Mutational analysis of a minibinder against the flagellar protein FliS

The surface of FliS, a bacterial flagellar protein, that the binder covers is formed by several helical segments and an adjoining loop. It mixes aromatic and aliphatic side chains with histidines and charged residues. The binder is a helical miniprotein of 75 residues. All structures and binding effects described here are model predictions, and experiments might show something different.

Target sequence: MMHNPMAYMANQAYRGTATTVPPLKAVSLLLGGTIISLQRSLAAQEAGRFEEGHEHLMKATAILRGLSHNLDFARGGDVAERLFQTYNALILASLKAYGRPHARPSFGRIIAGLTELREAWEFVDRTVRGGKPGPVDSARKS

Starting binder sequence: SNKLDEEDLPPDEQKEAKEYRKKEKVAKKEVEKLIKKAKKAKSEKERQKIKKEIRAIMRDNPSYWVDYYPKLKAL

Predicted complex (target, then binder):
């Protein structure tokens, strides 16, 4: 329950996004793709395939930049700002860790943080959609 | 950050990370010289030879894929 207020406000930050998937599910799916891409980057690094690992890292950072770009600061206020700072911090941390001896613990912390964020979004999505589905009429335009 | 990650490592791994950063700093100057040389190359064969040398340094300094891949690709 306590993590719901931040995730709920984060959902408000994205409600203006046009998509065929509801905003909470779209964000959750993108966070999942980021996690998978970072895991693949780490696995490639540990196998010595650094060009492949870099490609997976670029996919992960591109998703995070997309999430950052689609924030609505006017509606999301402080939560949108915190998400913006979080996404950019995660991008920078992953870029700084890539190819260095401490990549595994650093990627581990980044993935754990993304996993927690994704779980919070999924919980809020179930709560919001189960109780109040009517506000999504404008999203049907797409 | 990098400094927080290194300080959390066991002492022998902290030494390895510091040695990597020293090697990395020295190799950066060489990569930058090679990129400039490749931009001045008068033939595609010469340019490809220099690019191969840069990739060899990147293999030994994997963090350079983040720093220099876009510049390498533009060559």
């Amino acid at each position: 329950m306590m993590h719901n207020p931040m995730a709920y406000m984060a959902n408000q930050a994205y409600r203006g996004t046009a998509t065929t998937v509801p905003p909470l599910k779209a964000v959750s799916l993108l966070l999942g793709g980021t996690i998978i891409s970072l895991q693949r980057s780490l696995a490639a690094q540990e196998a010595g395939r650094f060009e492949e690992g870099h490609e997976h890292l670029m996919k992960a950072t591109a998703i995070l930049r997309g999430l950052s770009h689609n924030l609505d600061f006017a509606r999301g206020g402080d939560v949108a700002e915190r998400l913006f700072q979080t996404y950019n911090a995660l991008i920078l941390a992953s870029l700084k860790a890539y190819g260095r001896p401490h990549a595994r613990p650093s990627f581990g912390r980044i993935i754990a943080g993304l996993t927690e964020l994704r779980e919070a979004w999924e919980f809020v999505d179930r709560t919001v959609r189960g109780g109040k589905p009517g506000p999504v009429d404008s999203a049907r335009k797409s | 950050s990098n400094k927080l990650d290194e300080e959390d490592l066991p002492p022998d791994e902290q030494k390895e990370a510091k040695e990597y950063r020293k090697k990395e700093k020295v190799a950066k100057k060489e990569v930058e010289k090679l990129i400039k040389k490749a931009k001045k190359a008068k033939s595609e064969k010469e340019r490809q030879k220099i690019k191969k040398e840069i990739r060899a340094i990147m293999r030994d300094n994997p963090s350079y894929w983040v720093d220099y891949y876009p510049k390498l690709k533009a060559l």

Each step makes one or two mutations in the parent sequence, meaning the best design up to that point, and compares the variant with it. Mutations always refer to the binder.

In step 1, Pro62Ser in the third helix underperforms the starting design in silico. Neither version is placed reliably on the target, so contacts cannot account for the difference. Proline restricts the backbone more than serine does, and a loss of local rigidity is one possible cause.

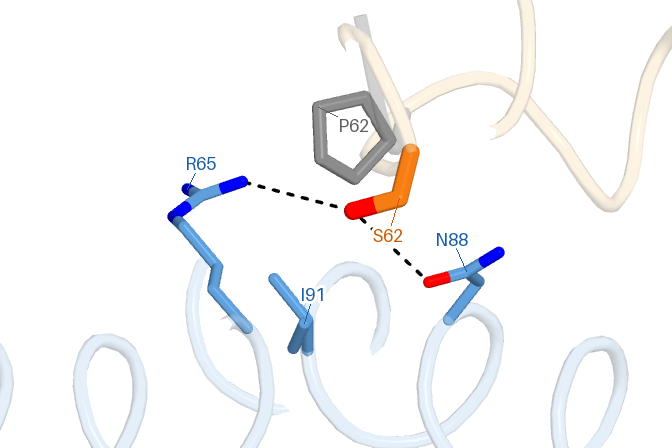
Pro62Ser near target Arg65, Asn88 and Ile91, with the parent superposed on the variant's pose; the old side chain is gray, the new one orange and target residues blue. In every panel, a dashed line is a polar contact in that particular model; a bond that most other predictions lack is treated as absent in the text.

Step 2 pairs Glu24Arg with Val66Leu and gives a poorer predicted binder. The first mutation reverses a charge in the first helix, and the second lengthens a hydrophobic side chain in the third. The binding geometry is uncertain before and after, and the two effects cannot be separated.

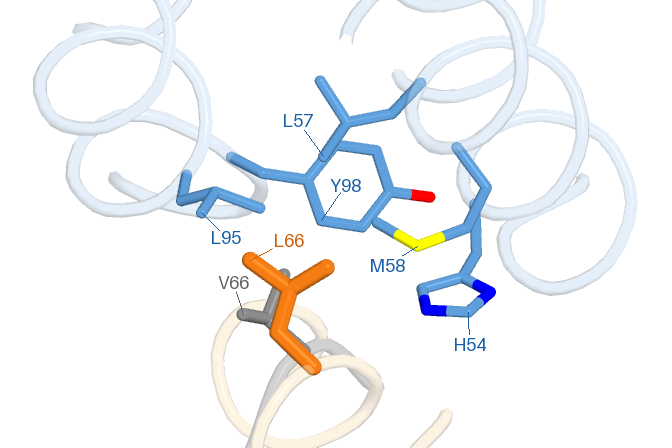
Val66Leu with target His54, Leu57, Met58, Leu95 and Tyr98.

With Tyr20Phe and Ser63Ala in step 3, the design is less likely to bind, by the model. Each mutation removes a hydroxyl group and leaves the rest of the side chain intact. Without a dependable pose for either design, it is unclear whether these hydroxyls matter to the interface or to the binder's own fold.

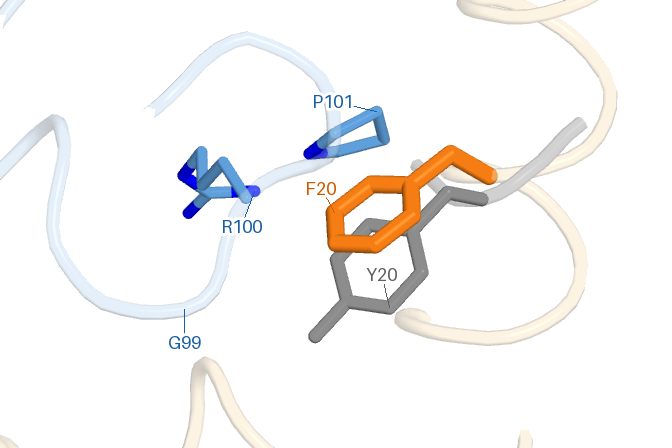
Tyr20Phe beside target Gly99, Arg100 and Pro101.

Trp65Ile, the only mutation in step 4, is predicted to diminish binding. The placement of the binder remains unresolved, so no particular contact can be held responsible. Both residues are hydrophobic, which suggests that the size or flat shape of the indole ring matters at this position.

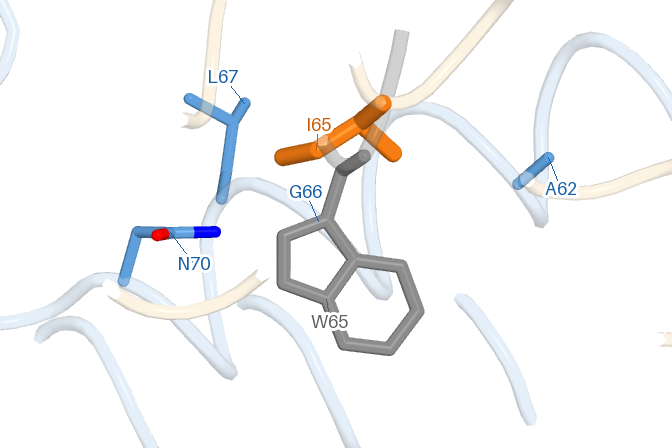
Trp65Ile near target Ala62, Gly66, Leu67 and Asn70, with the parent superposed on the variant's pose.

Step 5 introduces Ser63Asn and Val66Trp, and the variant underperforms in silico. Both mutations add bulk to the third helix, but neither design docks with enough certainty to show how that bulk is accommodated. The starting design is still the parent sequence.

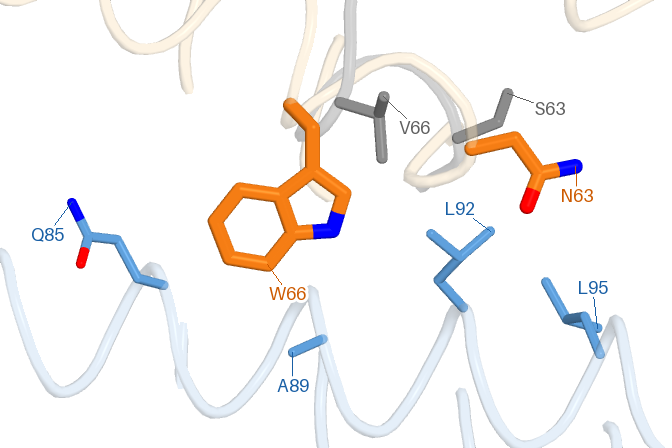
Ser63Asn and Val66Trp near target Gln85, Ala89, Leu92 and Leu95, with the parent superposed on the variant's pose.

Step 6 introduces Lys3Leu and Arg55Lys, and the modelled interface improves. The binder now takes up a defined position. Its Leu3, in a loop near the N terminus, rests against target Ala89 and Leu90, while its Lys55, in the second helix, just reaches target Glu51. Leucine plausibly suits that nonpolar patch better than a charged lysine, and position 55 keeps a positive charge near an acid. Neither mutation can be credited alone, and both are carried forward.

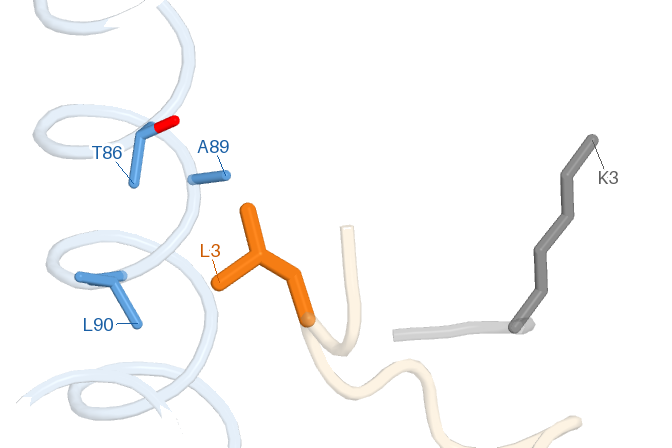
Lys3Leu near target Thr86, Ala89 and Leu90, with the parent superposed on the variant's pose.

In step 7, Tyr20Trp with Val66Gln yields a much poorer predicted binder. In the parent sequence, Tyr20 lies against target Arg100 and Pro101, and Val66 against target Leu95 and Tyr98. The variant no longer has a well-defined binding mode. A polar amide may be a poor match for the hydrophobic surface that valine covers, and a larger ring may not fit beside the target loop, but either could be the cause.

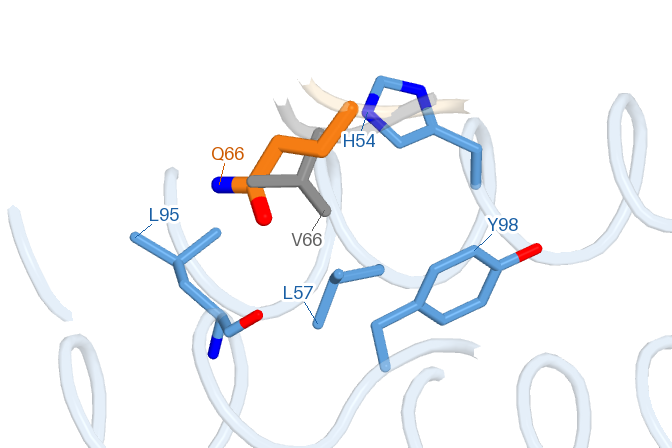
Val66Gln with target His54, Leu57, Leu95 and Tyr98.

Lys3Leu's site is mutated again in step 8, where Leu3Met and Ser63Trp together are predicted to diminish binding sharply. Beforehand, binder Leu3 contacts target Ala89 and Leu90, and binder Ser63 sits against target Arg100. Afterwards, the model cannot settle on a placement. Methionine is a fairly conservative replacement for leucine, so crowding by the tryptophan is a reasonable guess, although this pair does not isolate it.

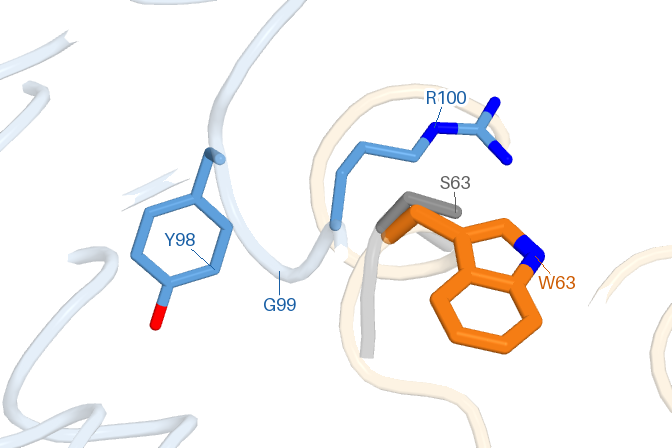
Ser63Trp beside target Tyr98, Gly99 and Arg100.

The step 9 variant, carrying Asp8Glu and Arg59Asn, outperforms the parent sequence in silico by a wide margin. Binder residue 8 lies in a loop and has no consistent contact with the target in either form. In the second helix, Arg59 grazes target Phe50, and its replacement Asn59 grazes both Phe50 and Glu51. These marginal contacts do not explain so large a gain, which may instead involve the binder's conformation or charge distribution. Both mutations enter the parent sequence.

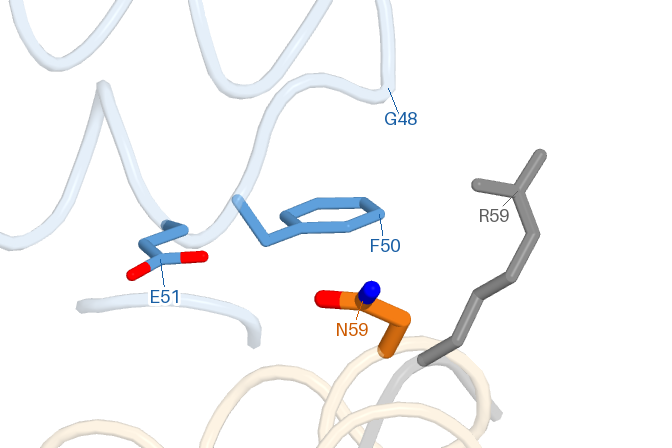
Arg59Asn with target Gly48, Phe50 and Glu51.

When Lys55His and Val66Ile are combined in step 10, the modelled interface deteriorates markedly. In the parent sequence, Lys55 now forms a salt bridge with target Glu51, whereas the shorter, mostly neutral histidine only brushes that residue. Binder Ile66 meets target Leu95 and Tyr98 as valine does, and binder Leu4 gains a contact with target Pro105. The lost salt bridge is the most visible explanation, though the extra bulk of isoleucine may also contribute.

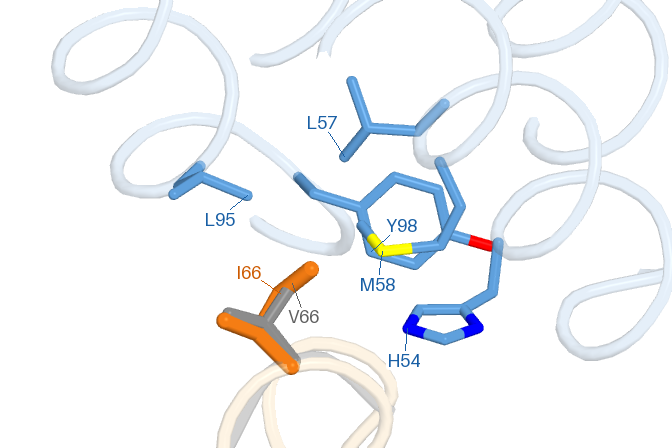
Val66Ile with target His54, Leu57, Met58, Leu95 and Tyr98.

Step 11 tests Trp65Asn with Val66Trp, and the result is far less likely to bind, by the model. Binder Trp65 normally spans target Phe50, Glu51 and His54 and makes a backbone hydrogen bond to His54, while binder Val66 covers target Leu95 and Tyr98. With both replaced, the binder's position becomes uncertain. A tryptophan one residue further along the helix apparently cannot stand in for the original pair.

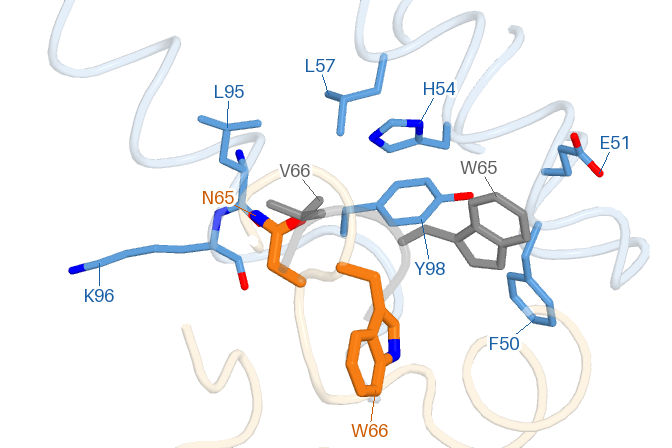
Trp65Asn and Val66Trp, superposed on the parent's pose, with target Phe50, Glu51, His54, Leu95 and Tyr98 among the residues drawn.

In step 12, Tyr64Leu gives a better predicted binder. Neither side chain at this third-helix position makes a persistent contact with the target, but elsewhere binder Leu4 comes to rest against target Pro105. The benefit therefore appears indirect, perhaps through a change in the binder's internal packing that helps position its N-terminal loop. Leu64 is retained in the parent sequence.

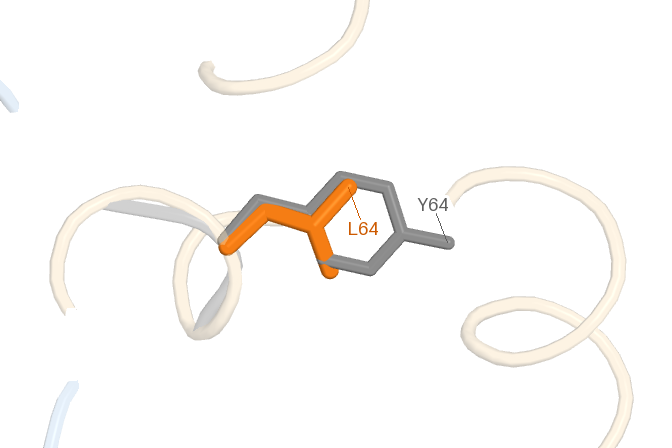
Tyr64Leu, with no target residue near enough to be drawn.

Ser63Gln, in step 13, underperforms in silico. Glutamine lies against target Arg100 just as serine does, so the contacts do not explain the result. Alanine, asparagine and tryptophan at this position also appear in lower-ranked variants, though always with a second mutation. Serine's combination of small size and a hydroxyl group may be what suits the site.

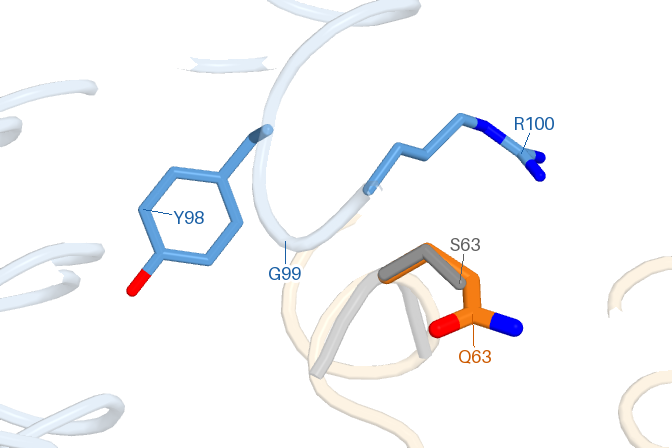
Ser63Gln beside target Tyr98, Gly99 and Arg100.

Step 14 combines Pro62Thr with Ser63Leu and is predicted to diminish binding greatly. In the parent sequence, Pro62 nestles against target Phe50 and Gly99, next to the contact between Ser63 and target Arg100. The variant cannot be placed with confidence. A rigid ring followed by a small residue probably lets the third helix approach the target loop closely, and either mutation could disturb that fit.

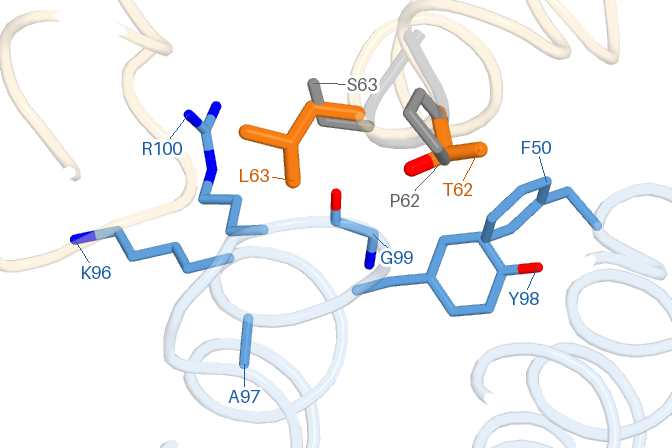
Pro62Thr and Ser63Leu, superposed on the parent's pose, with target Phe50 and Lys96 through Arg100.

With Glu16Leu in step 15, predicted binding is essentially unchanged. Binder Glu16, in the first helix, leans on target Pro101, and leucine makes only glancing contact with the same residue. Neither the negative charge nor the closer contact seems to be critical here. The parent sequence keeps Glu16.

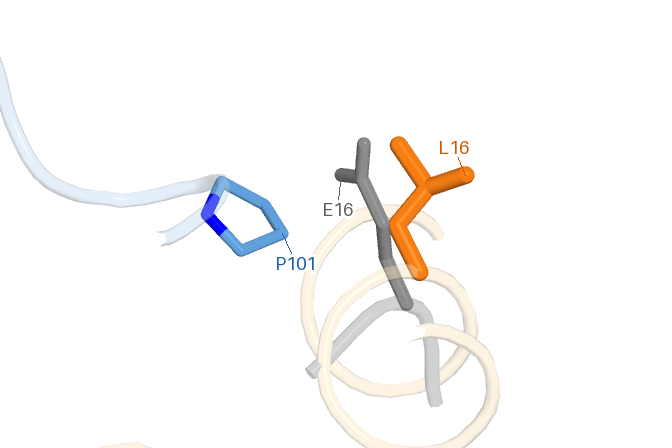
Glu16Leu next to target Pro101.

Step 16 makes Trp65Asn on its own, and the modelled interface deteriorates severely. The parent's tryptophan engages target Phe50, Glu51 and His54, with a backbone hydrogen bond to His54, while the asparagine variant has no reliable binding geometry. Unlike step 11, this comparison isolates position 65. Together with the isoleucine result in step 4, it suggests that a broad aromatic surface is needed, which neither a small polar residue nor an aliphatic one supplies.

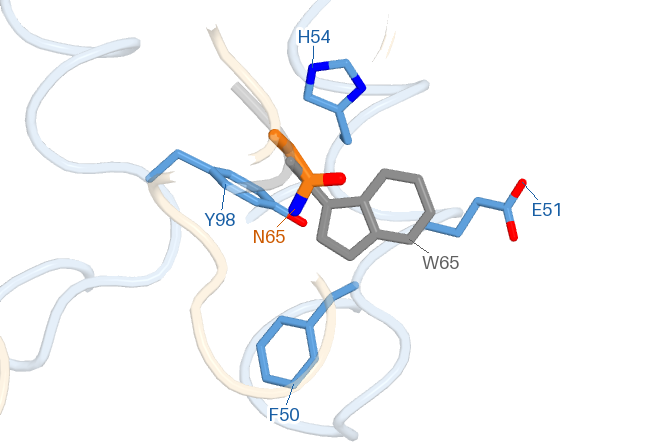
Trp65Asn, superposed on the parent's pose, with target Phe50, Glu51, His54 and Tyr98.

In step 17, Asn59Glu and Val66Glu produce a far poorer predicted binder. The faint contacts of binder residue 59 shift from target Phe50 and Glu51 to Gly48 and Phe50. Binder Glu66 still touches target Leu95 and forms a hydrogen bond to His54, but valine's contact with target Tyr98 is gone, as is the backbone hydrogen bond between binder Trp65 and target His54. Binder Tyr20 and Ser63 pick up contacts with target Arg100 and Gly99, respectively, and binder Lys28 comes close to the like-charged Arg100. A carboxylate on a hydrophobic patch probably costs more than its new hydrogen bond returns, although a contribution from Glu59 cannot be excluded.

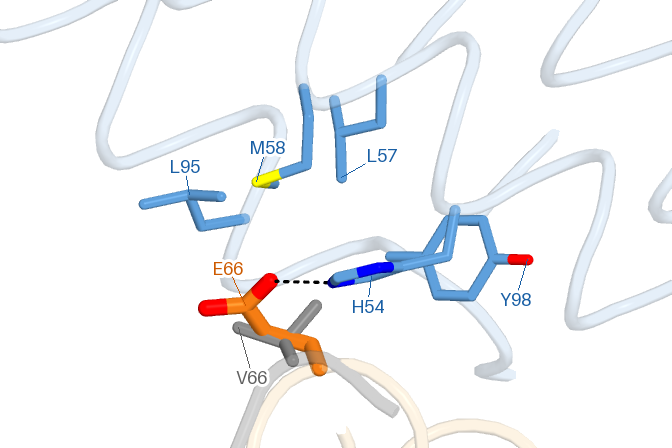
Val66Glu with target His54, Leu57, Met58, Leu95 and Tyr98.

The best design in the series is the one from step 12, which carries Lys3Leu, Asp8Glu, Arg55Lys, Arg59Asn and Tyr64Leu. It far outperforms the starting design in silico, and its interface is predicted with confidence.

Final binder sequence: SNLLDEEELPPDEQKEAKEYRKKEKVAKKEVEKLIKKAKKAKSEKERQKIKKEIKAIMNDNPSLWVDYYPKLKAL

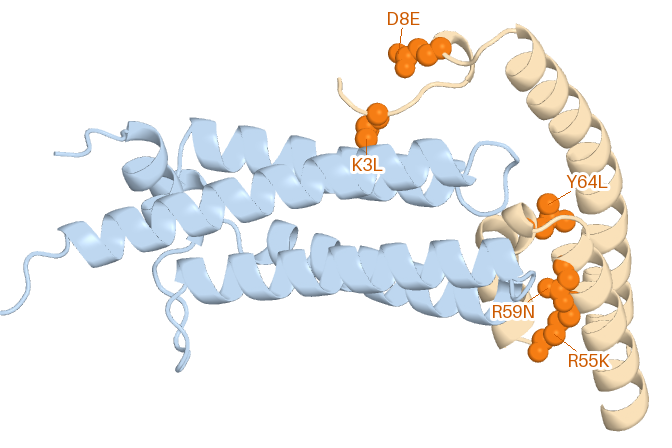
The final complex, with the target in pale blue, the binder in pale orange and the side chains that differ from the start as orange spheres.

On this surface of FliS, the predictions favor an interface centered on the binder's third helix. The best-supported requirement is a tryptophan at position 65, lying across target Phe50, Glu51 and His54. Around it, they favor a proline at 62 against target Phe50 and Gly99, a serine at 63 against target Arg100, and a compact hydrophobic valine at 66 against target Leu95 and Tyr98. Every replacement of that valine ranks lower, though none is tested alone. Binder Tyr69, which is never varied, extends the patch to target His54 and Met58.

At the edges, the favored design pairs opposite charges, with salt bridges from binder Lys55 to target Glu51 and from binder Glu24 to target Arg100. Binder Leu3, Leu4 and Leu9 provide nonpolar contacts with target Ala93, Pro105 and His102, respectively. Binder Tyr20 and Glu16 both meet target Pro101, and position 16 also tolerates leucine. Residues with little or no contact matter too, since the predictions prefer Leu64 and the combination of Glu8 with Asn59. They argue against removing the aromatic ring at 65 or replacing Pro62 or Ser63 and, on the evidence of paired mutations, against larger, polar or charged residues at 66 and against giving up the salt bridge at 55.